Mutations in a minibinder against a Flavobacteriales S4 domain protein

A methionine one residue from the end of the target chain marks the site studied here, beside a phenylalanine of the same helix and among several charged side chains. The target was an RNA-binding S4 domain-containing protein from Flavobacteriales, and the binder was a 92-residue helical miniprotein.

Target sequence: MINKKKPIRSIDNELIRLNKFISNSGICSRREADEFIKLGMVNVNGKIITKMGYKVLPNDIIKYDGQIITNSKPVYILINKPKGFLASSTDKKVKKSVNDLINISNLNKIYPFDNMGRTSSGLLLLSNDLYFKKKLNSSKKGVRMIYKITLDKSINNLNLEKINKAHYINNKKIEFKSVSYISGNSKKDLGIECFNIESGEIVKIFKKINFIVEQIDRVTYGSLTKKDLTRGKWRHLTSKEKGFLQMH

Starting binder: SAEQARQNARVEAIFAEFLPKASPADRVRFERALRLFLDSQRSGRPLTASDKEFALDALKSFIGRFMKGMSDSQFRLMRLAFYIIKLQKGRQ

Modelled complex:
């Protein structure tokens, strides 16, 4: 009746479920991969596959939405972004971006986790793992972030209290965990602790109360800090750092 | 089970190693999280929703604070402990 397939040597010929292959590429979750397979977005060796539970060999050529994907480990990069550089890719012909600072072979698919504008600096995470990016951006509590900002003019306690209240940008509720003066600095300088709030959103909130953010620097992103990572430099995340960021 | 008891003892050992390095306030918070984890594991009962929220927050804070000093095996065990709590269905 059922005929067991002859065992294949474990070093060469282990079959991988197509949905796991797709999720390992960093495109999406394993569950999302099944939906994409059903929709006919996945091609194996030139053939569209819609069968659930389909298995592939390591050498199979797998395309998602016309793009070749691999079962290789994704790249995760932390950069201490300097001012003057865009966080986004180099689609536009012009301008300096973080891609100019990151000199890794085959960097075609590395994307930033959020948009830091040219006036923003500090810790920025980049990856080709879209599932990881989506998971971090949609987490319930969000990623803990700390910013240091410098305003165009001193801010008094009354206006600081206004900042500490809930704000709304495009119907997104934004509430800081804390906003405070930095000990030893002028009253133009603030430390902000928050969860999943982009630098551009902070700038807009201060603009609503007539303060211009002249400098904004992300000094903490989750467990990641600037320790041993000077301005303009980048490194790969360690395994522990990746694992911790995925805990939410 | 014998496996669970060994894992629980290792989690206790990790806390014993790193708790002295925490502030007094953090130490109280982390000790409560450990107790909630162990009590839930030993009783087999899931945590209440509020205890679960507290434990997850405190465990994540503990791991984030000390992960640089943890071995890879310690980190993996603490991450497992976190997900054991996270995947519980909350007690009504």
């Amino acid at each position: 009746m059922i005929n067991k397939k002859k065992p294949i040597r474990s070093i060469d010929n282990e079959l991988i479920r197509l949905n796991k292959f797709i999720s390992n590429s960093g495109i999406c979750s394993r569950r999302e991969a099944d939906e994409f397979i059903k929709l006919g977005m996945v091609n194996v060796n030139g053939k569209i596959i819609t069968k659930m539970g389909y298995k592939v060999l390591p050498n199979d050529i797998i395309k998602y939405d016309g793009q070749i994907i691999t079962n290789s480990k994704p790249v995760y990069i932390l950069i201490n972004k300097p001012k003057g550089f865009l966080a986004s890719s180099t689609d536009k012909k012009v301008k300096k971006s973080v891609n100019d600072l990151i000199n890794i072979s085959n960097l075609n698919k590395i994307y930033p986790f959020d948009n830091m504008g040219r006036t923003s600096s500090g810790l920025l995470l980049l990856s080709n793992d879209l599932y990881f990016k989506k998971k971090l951006n949609s987490s319930k509590k969000g990623v803990r972030m700390i910013y240091k900002i410098t305003l165009d003019k001193s801010i008094n306690n009354l206006n600081l209290e206004k900042i500490n209240k809930a704000h709304y940008i495009n119907n997104k509720k934004i509430e800081f965990k804390s906003v405070s003066y930095i000990s030893g600095n002028s009253k133009k300088d603030l430390g902000i602790e928050c969860f999943n709030i982009e630098s551009g959103e902070i700038v807009k909130i201060f603009k609503k109360i007539n303060f211009i953010v002249e400098q904004i620097d992300r000094v903490t992103y989750g467990s990641l800090t600037k320790k041993d990572l000077t301005r303009g430099k980048w490194r790969h995340l360690t395994s522990k750092e990746k694992g911790f960021l995925q805990m939410h | 089970s014998a496996e669970q008891a060994r894992q629980n003892a290792r989690v206790e050992a990790i806390f014993a190693e790193f708790l002295p390095k925490a502030s007094p306030a953090d130490r109280v918070r982390f000790e409560r999280a450990l107790r909630l984890f162990l009590d839930s594991q030993r009783s087999g009962r899931p945590l209440t929703a509020s205890d679960k929220e507290f434990a997850l927050d405190a465990l994540k804070s503990f791991i984030g604070r000390f992960m640089k000093g943890m071995s890879d095996s310690q980190f993996r065990l603490m991450r497992l402990a976190f997900y054991i709590i996270k995947l519980q269905k909350g007690r009504q």

All structures and binding effects below were model predictions, and experiments might show otherwise. The starting binder met the target mainly through helices 3 and 4. Each design was made from the running best and compared with it; all mutations were in the binder.

(1) The first design carried K86L. In helix 4, K86 had rested against target H248 and hydrogen-bonded to its backbone. Predicted binding was reduced. Leucine only grazed H248, and the loss of a side chain able to donate a hydrogen bond probably accounted for the decline.

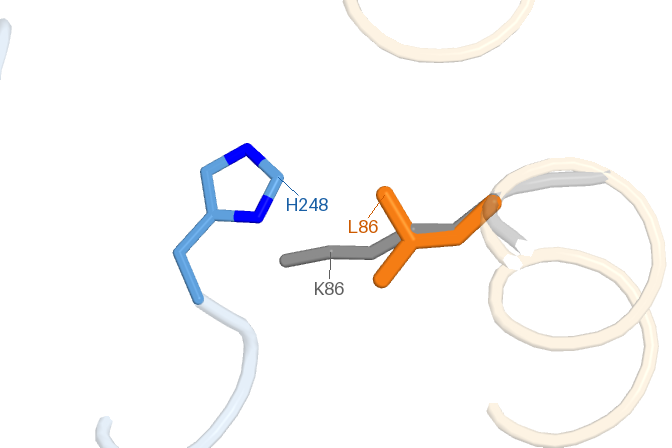
K86L near target H248, with the old binder laid onto the new pose; in close-ups the old side chain is gray, the new one orange and target residues blue. Only one of the repeated predictions is pictured each time, with dashes for its possible hydrogen bonds; the discussion ignores those that don't recur across predictions.

(2) K60R altered a helix 3 lysine that lay against target F244 and hydrogen-bonded to the backbone of M247. This design ranked higher and became the running best. Arginine made the same contacts, so these alone did not explain the gain. Its flat guanidinium group may have suited the aromatic ring and the backbone carbonyl better than an amine did.

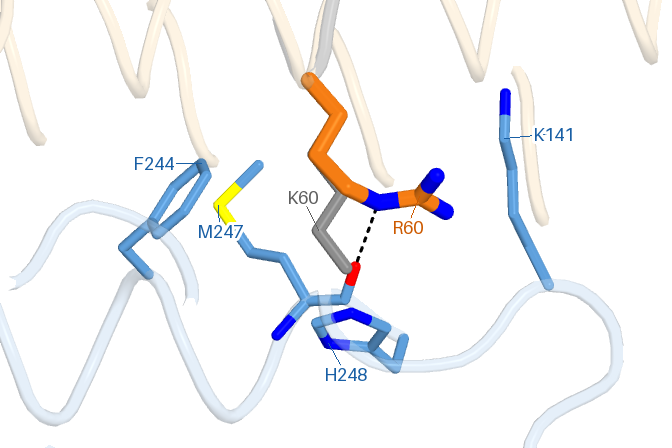
K60R with target K141, F244, M247 and H248, the old binder laid onto the new pose.

(3) D57E lengthened the helix 3 aspartate that formed a salt bridge with target K141. Predicted affinity was lower, and D57 was retained. Glutamate still formed the bridge, leaving no clear structural cause for the difference.

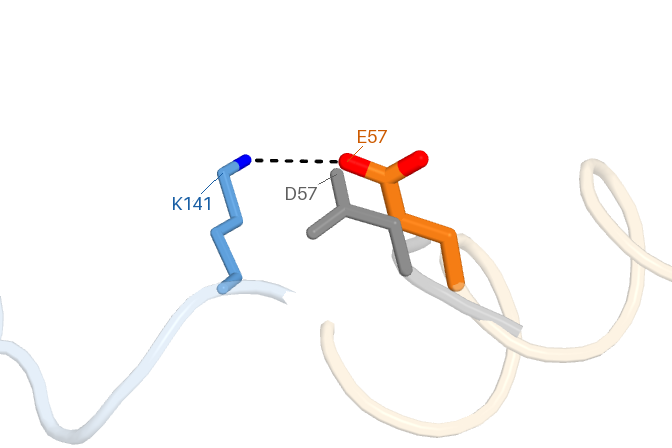
D57E beside target K141.

(4) R60Y placed an aromatic ring where arginine had contacted target F244 and the M247 backbone. The design was predicted to bind much more weakly. Tyrosine lay against F244 and M247 without the hydrogen bond. Elsewhere, binder M67 lost its packing with target K240, binder D72 its salt bridge to K240, and binder R79 its bond to the target I27 backbone. The ring appeared to have unsettled the wider interface.

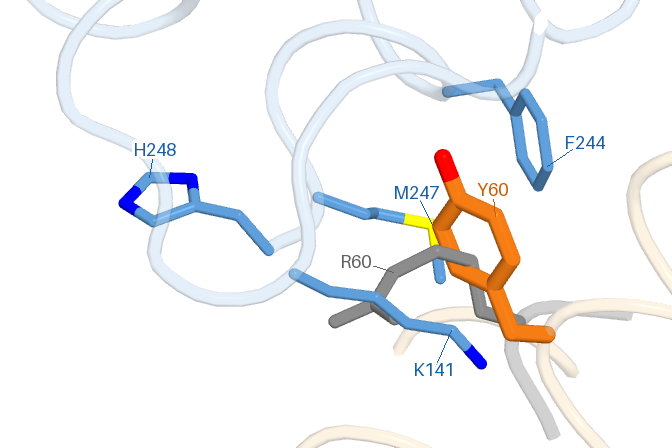
R60Y with target K141, F244, M247 and H248.

(5) I84R exchanged a helix 4 isoleucine, in contact with target L39, for arginine. Predicted binding was improved, and the mutation joined K60R in the running best. Arginine kept the L39 contact, while binder R60 gained contact with target H248 and binder K86 lost its hydrogen bond to that residue. The long aliphatic stem could plausibly cover L39 with the charge left in solvent, although the contacts gave no firm reason for the gain.

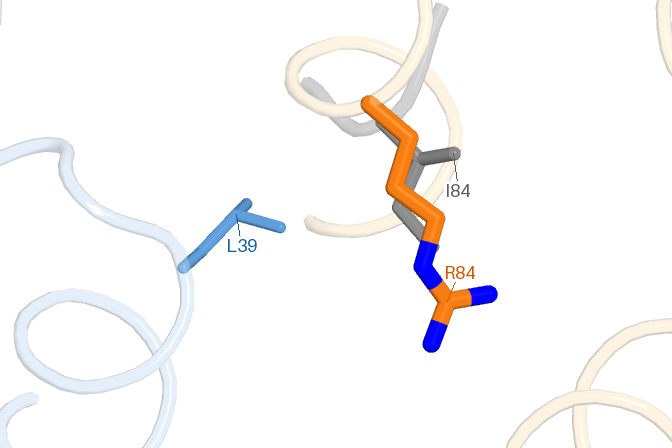
I84R beside target L39.

(6) M70R fell in the loop between helices 3 and 4, where the methionine backbone hydrogen-bonded to target K240. By the model, this design was far less likely to bind. It could not be placed reliably on the target, so no new contacts could be assigned. A positive charge near K240 may have been repelled, or methionine may have been needed to shape the loop.

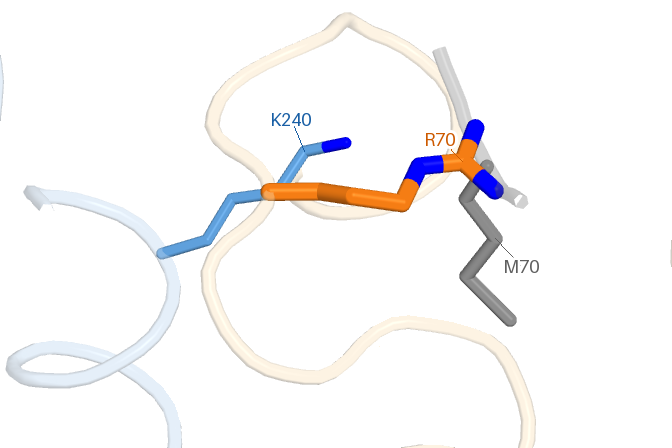
M70R near target K240, with the variant laid onto the earlier design's pose.

(7) R60M substituted an uncharged chain for the arginine that now touched target F244 and H248 and bonded to the M247 backbone. Predicted affinity was much lower. Methionine contacted all of these residues but could not donate the hydrogen bond. The binder also lost the D72 salt bridge to target K240 and the R79 contacts with target Y64 and G243. As with tyrosine, nonpolar contact seemed a poor substitute for the backbone bond.

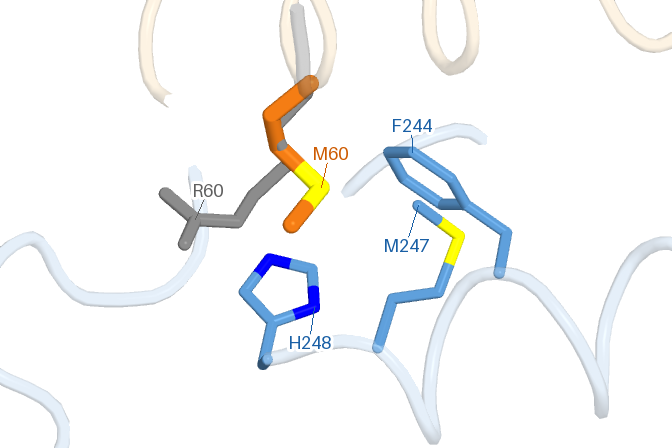
R60M with target F244, M247 and H248.

(8) R76E/L80F changed two helix 4 residues. R76 had lain against target E32, close to the like charge of target R31, and L80 against target E35 and F36. The pair ranked far lower. E76 now sat near the negative E32, F80 contacted E32 instead of E35 and F36, and binder R79 lost its hydrogen bonds to target I27 and Y64, although binder K86 regained its bond to H248. Charge repulsion and a poorly fitting ring were both plausible causes, and this design could not separate them.

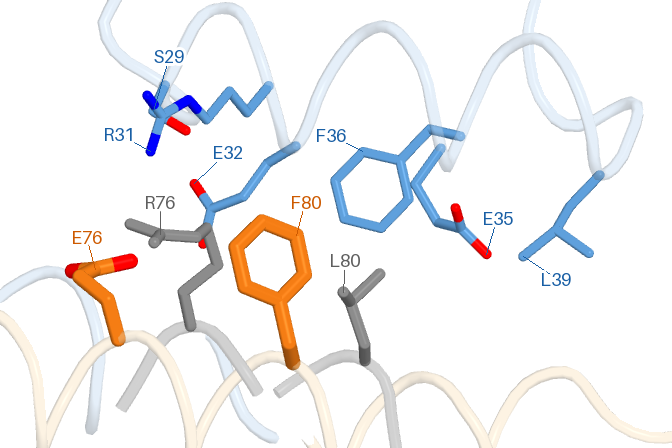
R76E/L80F with target S29, R31, E32, E35, F36 and L39.

(9) G64W/R79L combined mutations in helices 3 and 4. Binder G64 had made only marginal contact with target S223 and F244, whereas R79 hydrogen-bonded to target Y64 and the I27 backbone and lay against F36, G243 and M247. Predicted binding was greatly reduced. Tryptophan settled against S223 and F244, but leucine reached only M247. Binder R60 gained contact with M247 as binder Y83 lost it, and the salt bridge from binder K86 to target D65 disappeared. Removing the arginine's polar network was a likely cause, though the bulk of tryptophan could also have contributed.

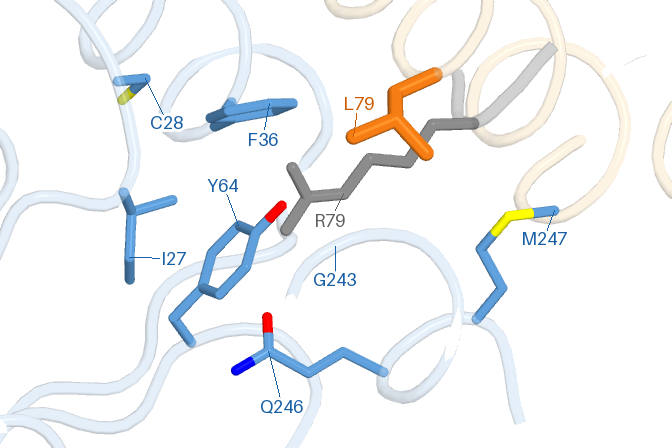
R79L with target I27, C28, F36, Y64, G243, Q246 and M247.

(10) E53N neutralized a helix 3 glutamate that formed a salt bridge with target K140. Predicted binding was essentially unchanged, and the running best stood. Asparagine made no lasting contact with the target, suggesting that the bridge had been worth little, as is common for ion pairs exposed to water.

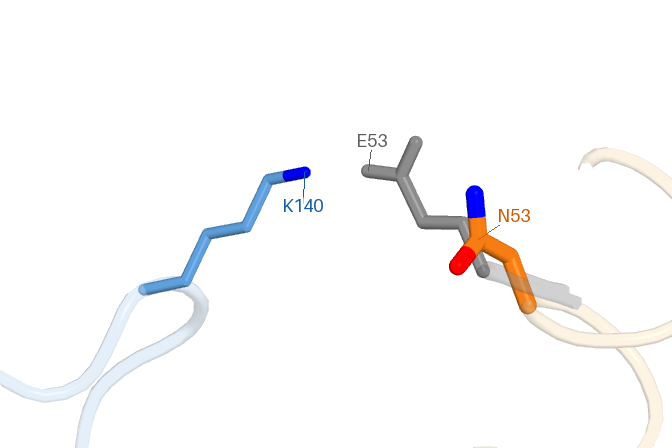
E53N near target K140.

(11) K68Y/L87M replaced a helix 3 lysine that only brushed target T225 and K240, and a helix 4 leucine that contacted target L39 and M41. The design was predicted to bind more tightly, and both mutations were carried forward. Y68 lay against target E241 and hydrogen-bonded to it, M87 contacted M41 alone, and binder R79 gained a salt bridge with target E32. Tyrosine offered a plausible explanation, having turned a nearly idle position into a polar and packing contact, but neither mutation was tested alone.

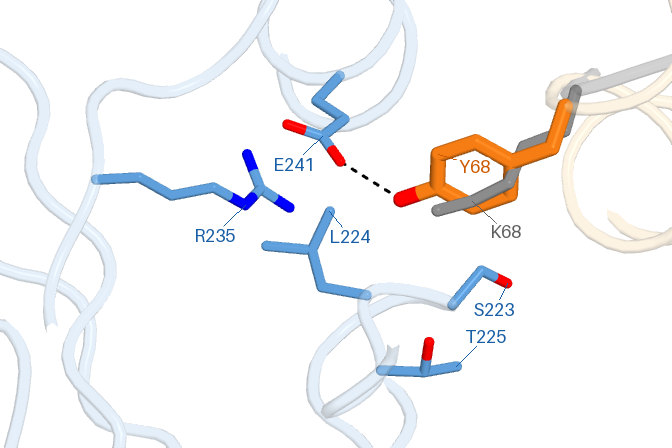
K68Y with target S223, L224, T225, R235 and E241.

(12) R76S shortened the helix 4 arginine that rested against target E32. It ranked about level with the running best and was not adopted. Serine kept the contact and added a hydrogen bond to E32, while binder L80 gained contact with target L39. A positive charge thus seemed dispensable here, which suggested that design 8 had suffered from the added negative charge, the phenylalanine or both.

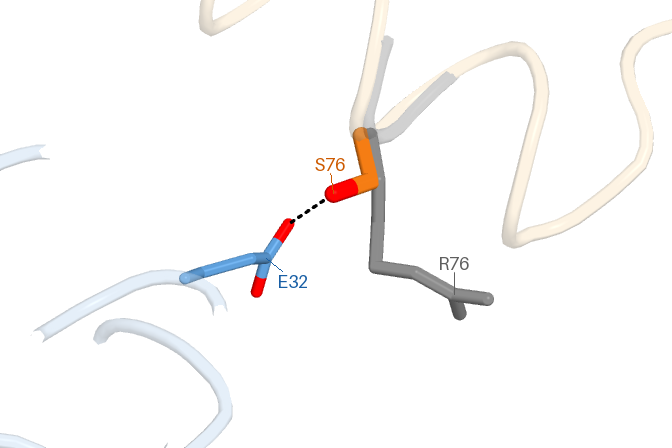
R76S beside target E32.

(13) F82W enlarged a helix 4 ring that lay against target M247. Predicted affinity was about the same, so F82 remained. Tryptophan reached both M247 and H248, while binder R60 lost its H248 contact. Binder L80 gained contact with target L39, and binder Y83 and K86 gained hydrogen bonds to target Y64 and the H248 backbone, respectively. These gains may have been offset by the loss at R60.

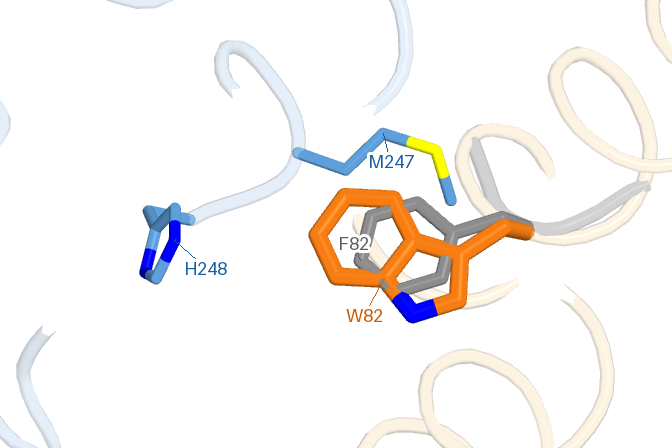
F82W with target M247 and H248.

(14) R60N introduced a short amide in place of the arginine that contacted target F244, H248 and the M247 backbone. The model judged it less likely to bind. Asparagine preserved the F244 contact and the hydrogen bond but did not reach H248, and binder D57 no longer lay against target K141. The decline was milder than with tyrosine or methionine, consistent with a need for the backbone bond and a further benefit from length or positive charge.

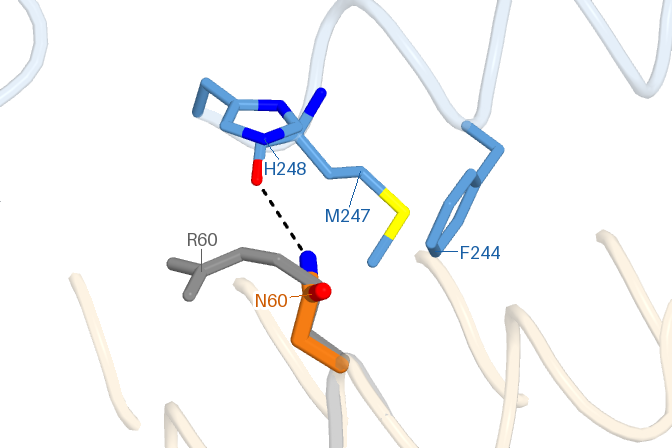
R60N with target F244, M247 and H248.

(15) Y83F removed the hydroxyl from a helix 4 tyrosine that nestled among target F36, M41 and M247 and hydrogen-bonded to the Q246 backbone. Predicted binding showed no clear change, and tyrosine was kept. Phenylalanine lost the bond but preserved the packing, implying that the ring supplied most of this position's contribution.

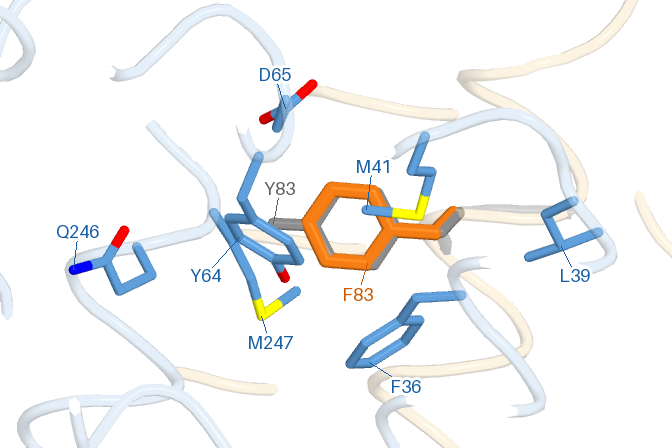
Y83F with target F36, L39, M41, Y64, D65, Q246 and M247.

(16) D57E was tried again in the newer background, where aspartate both lay against target K141 and formed a salt bridge with it. This time the design ranked about the same, and D57 stayed. Glutamate scarcely reached K141. Since it had kept the bridge yet ranked lower in design 3, that bridge did not explain the outcomes at this position.

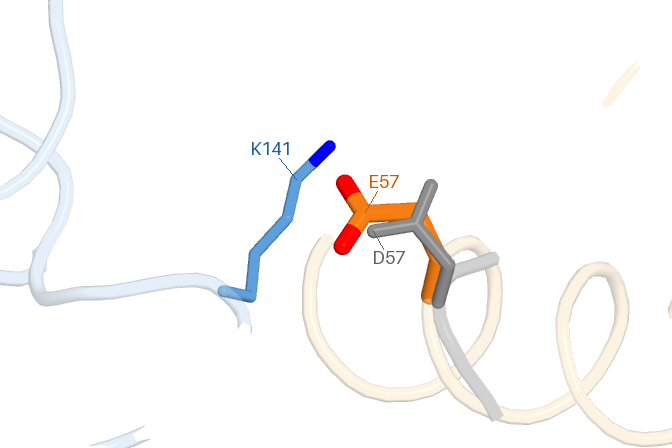
D57E near target K141 in the newer background.

The best design overall was design 11, carrying K60R/K68Y/I84R/L87M. It ranked far higher than the starting binder, and its interface was predicted with confidence.

Final binder: SAEQARQNARVEAIFAEFLPKASPADRVRFERALRLFLDSQRSGRPLTASDKEFALDALRSFIGRFMYGMSDSQFRLMRLAFYRIKMQKGRQ

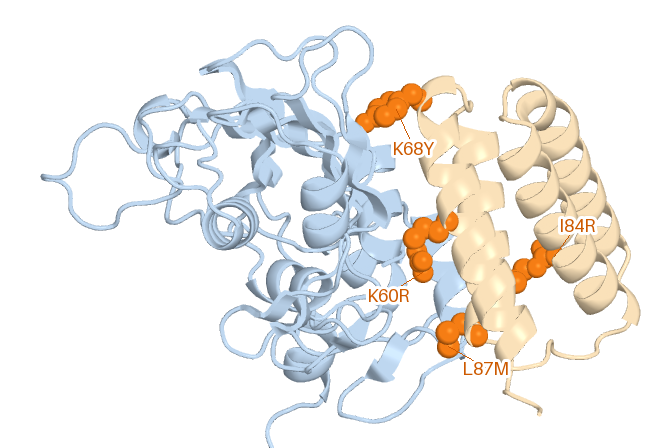
The final complex, with the target pale blue, the binder pale orange and side chains that differ from the start as orange spheres.

Taken together, the predictions favored a nonpolar core secured by long hydrogen-bond donors. Binder I63, M67, F75, F82 and Y83 covered the surface around target F244 and M247, with either aromatic tested being tolerated at 82 and 83. Position 60 showed the clearest preference: arginine, lying against F244 and bonding to the M247 backbone, ranked above lysine and asparagine and far above tyrosine and methionine. Binder R79, which linked target I27, E32, F36, Y64 and G243, appeared worth preserving, although it was never mutated alone. Around this core, the model favored arginine at 84 beside target L39, lysine over leucine at 86, and Y68 against target E241 together with M87 against M41.

The predictions were indifferent to losing the charge at binder 53 or 76, and gave no reason to lengthen D57. They argued against nonpolar or aromatic side chains at 60, arginine at loop position 70 near target K240, and the combinations R76E/L80F and G64W/R79L. Where the large setbacks could be modelled, each was accompanied by lost hydrogen bonds from R79, so added bulk or packing that disturbs this network is, by the model, best avoided.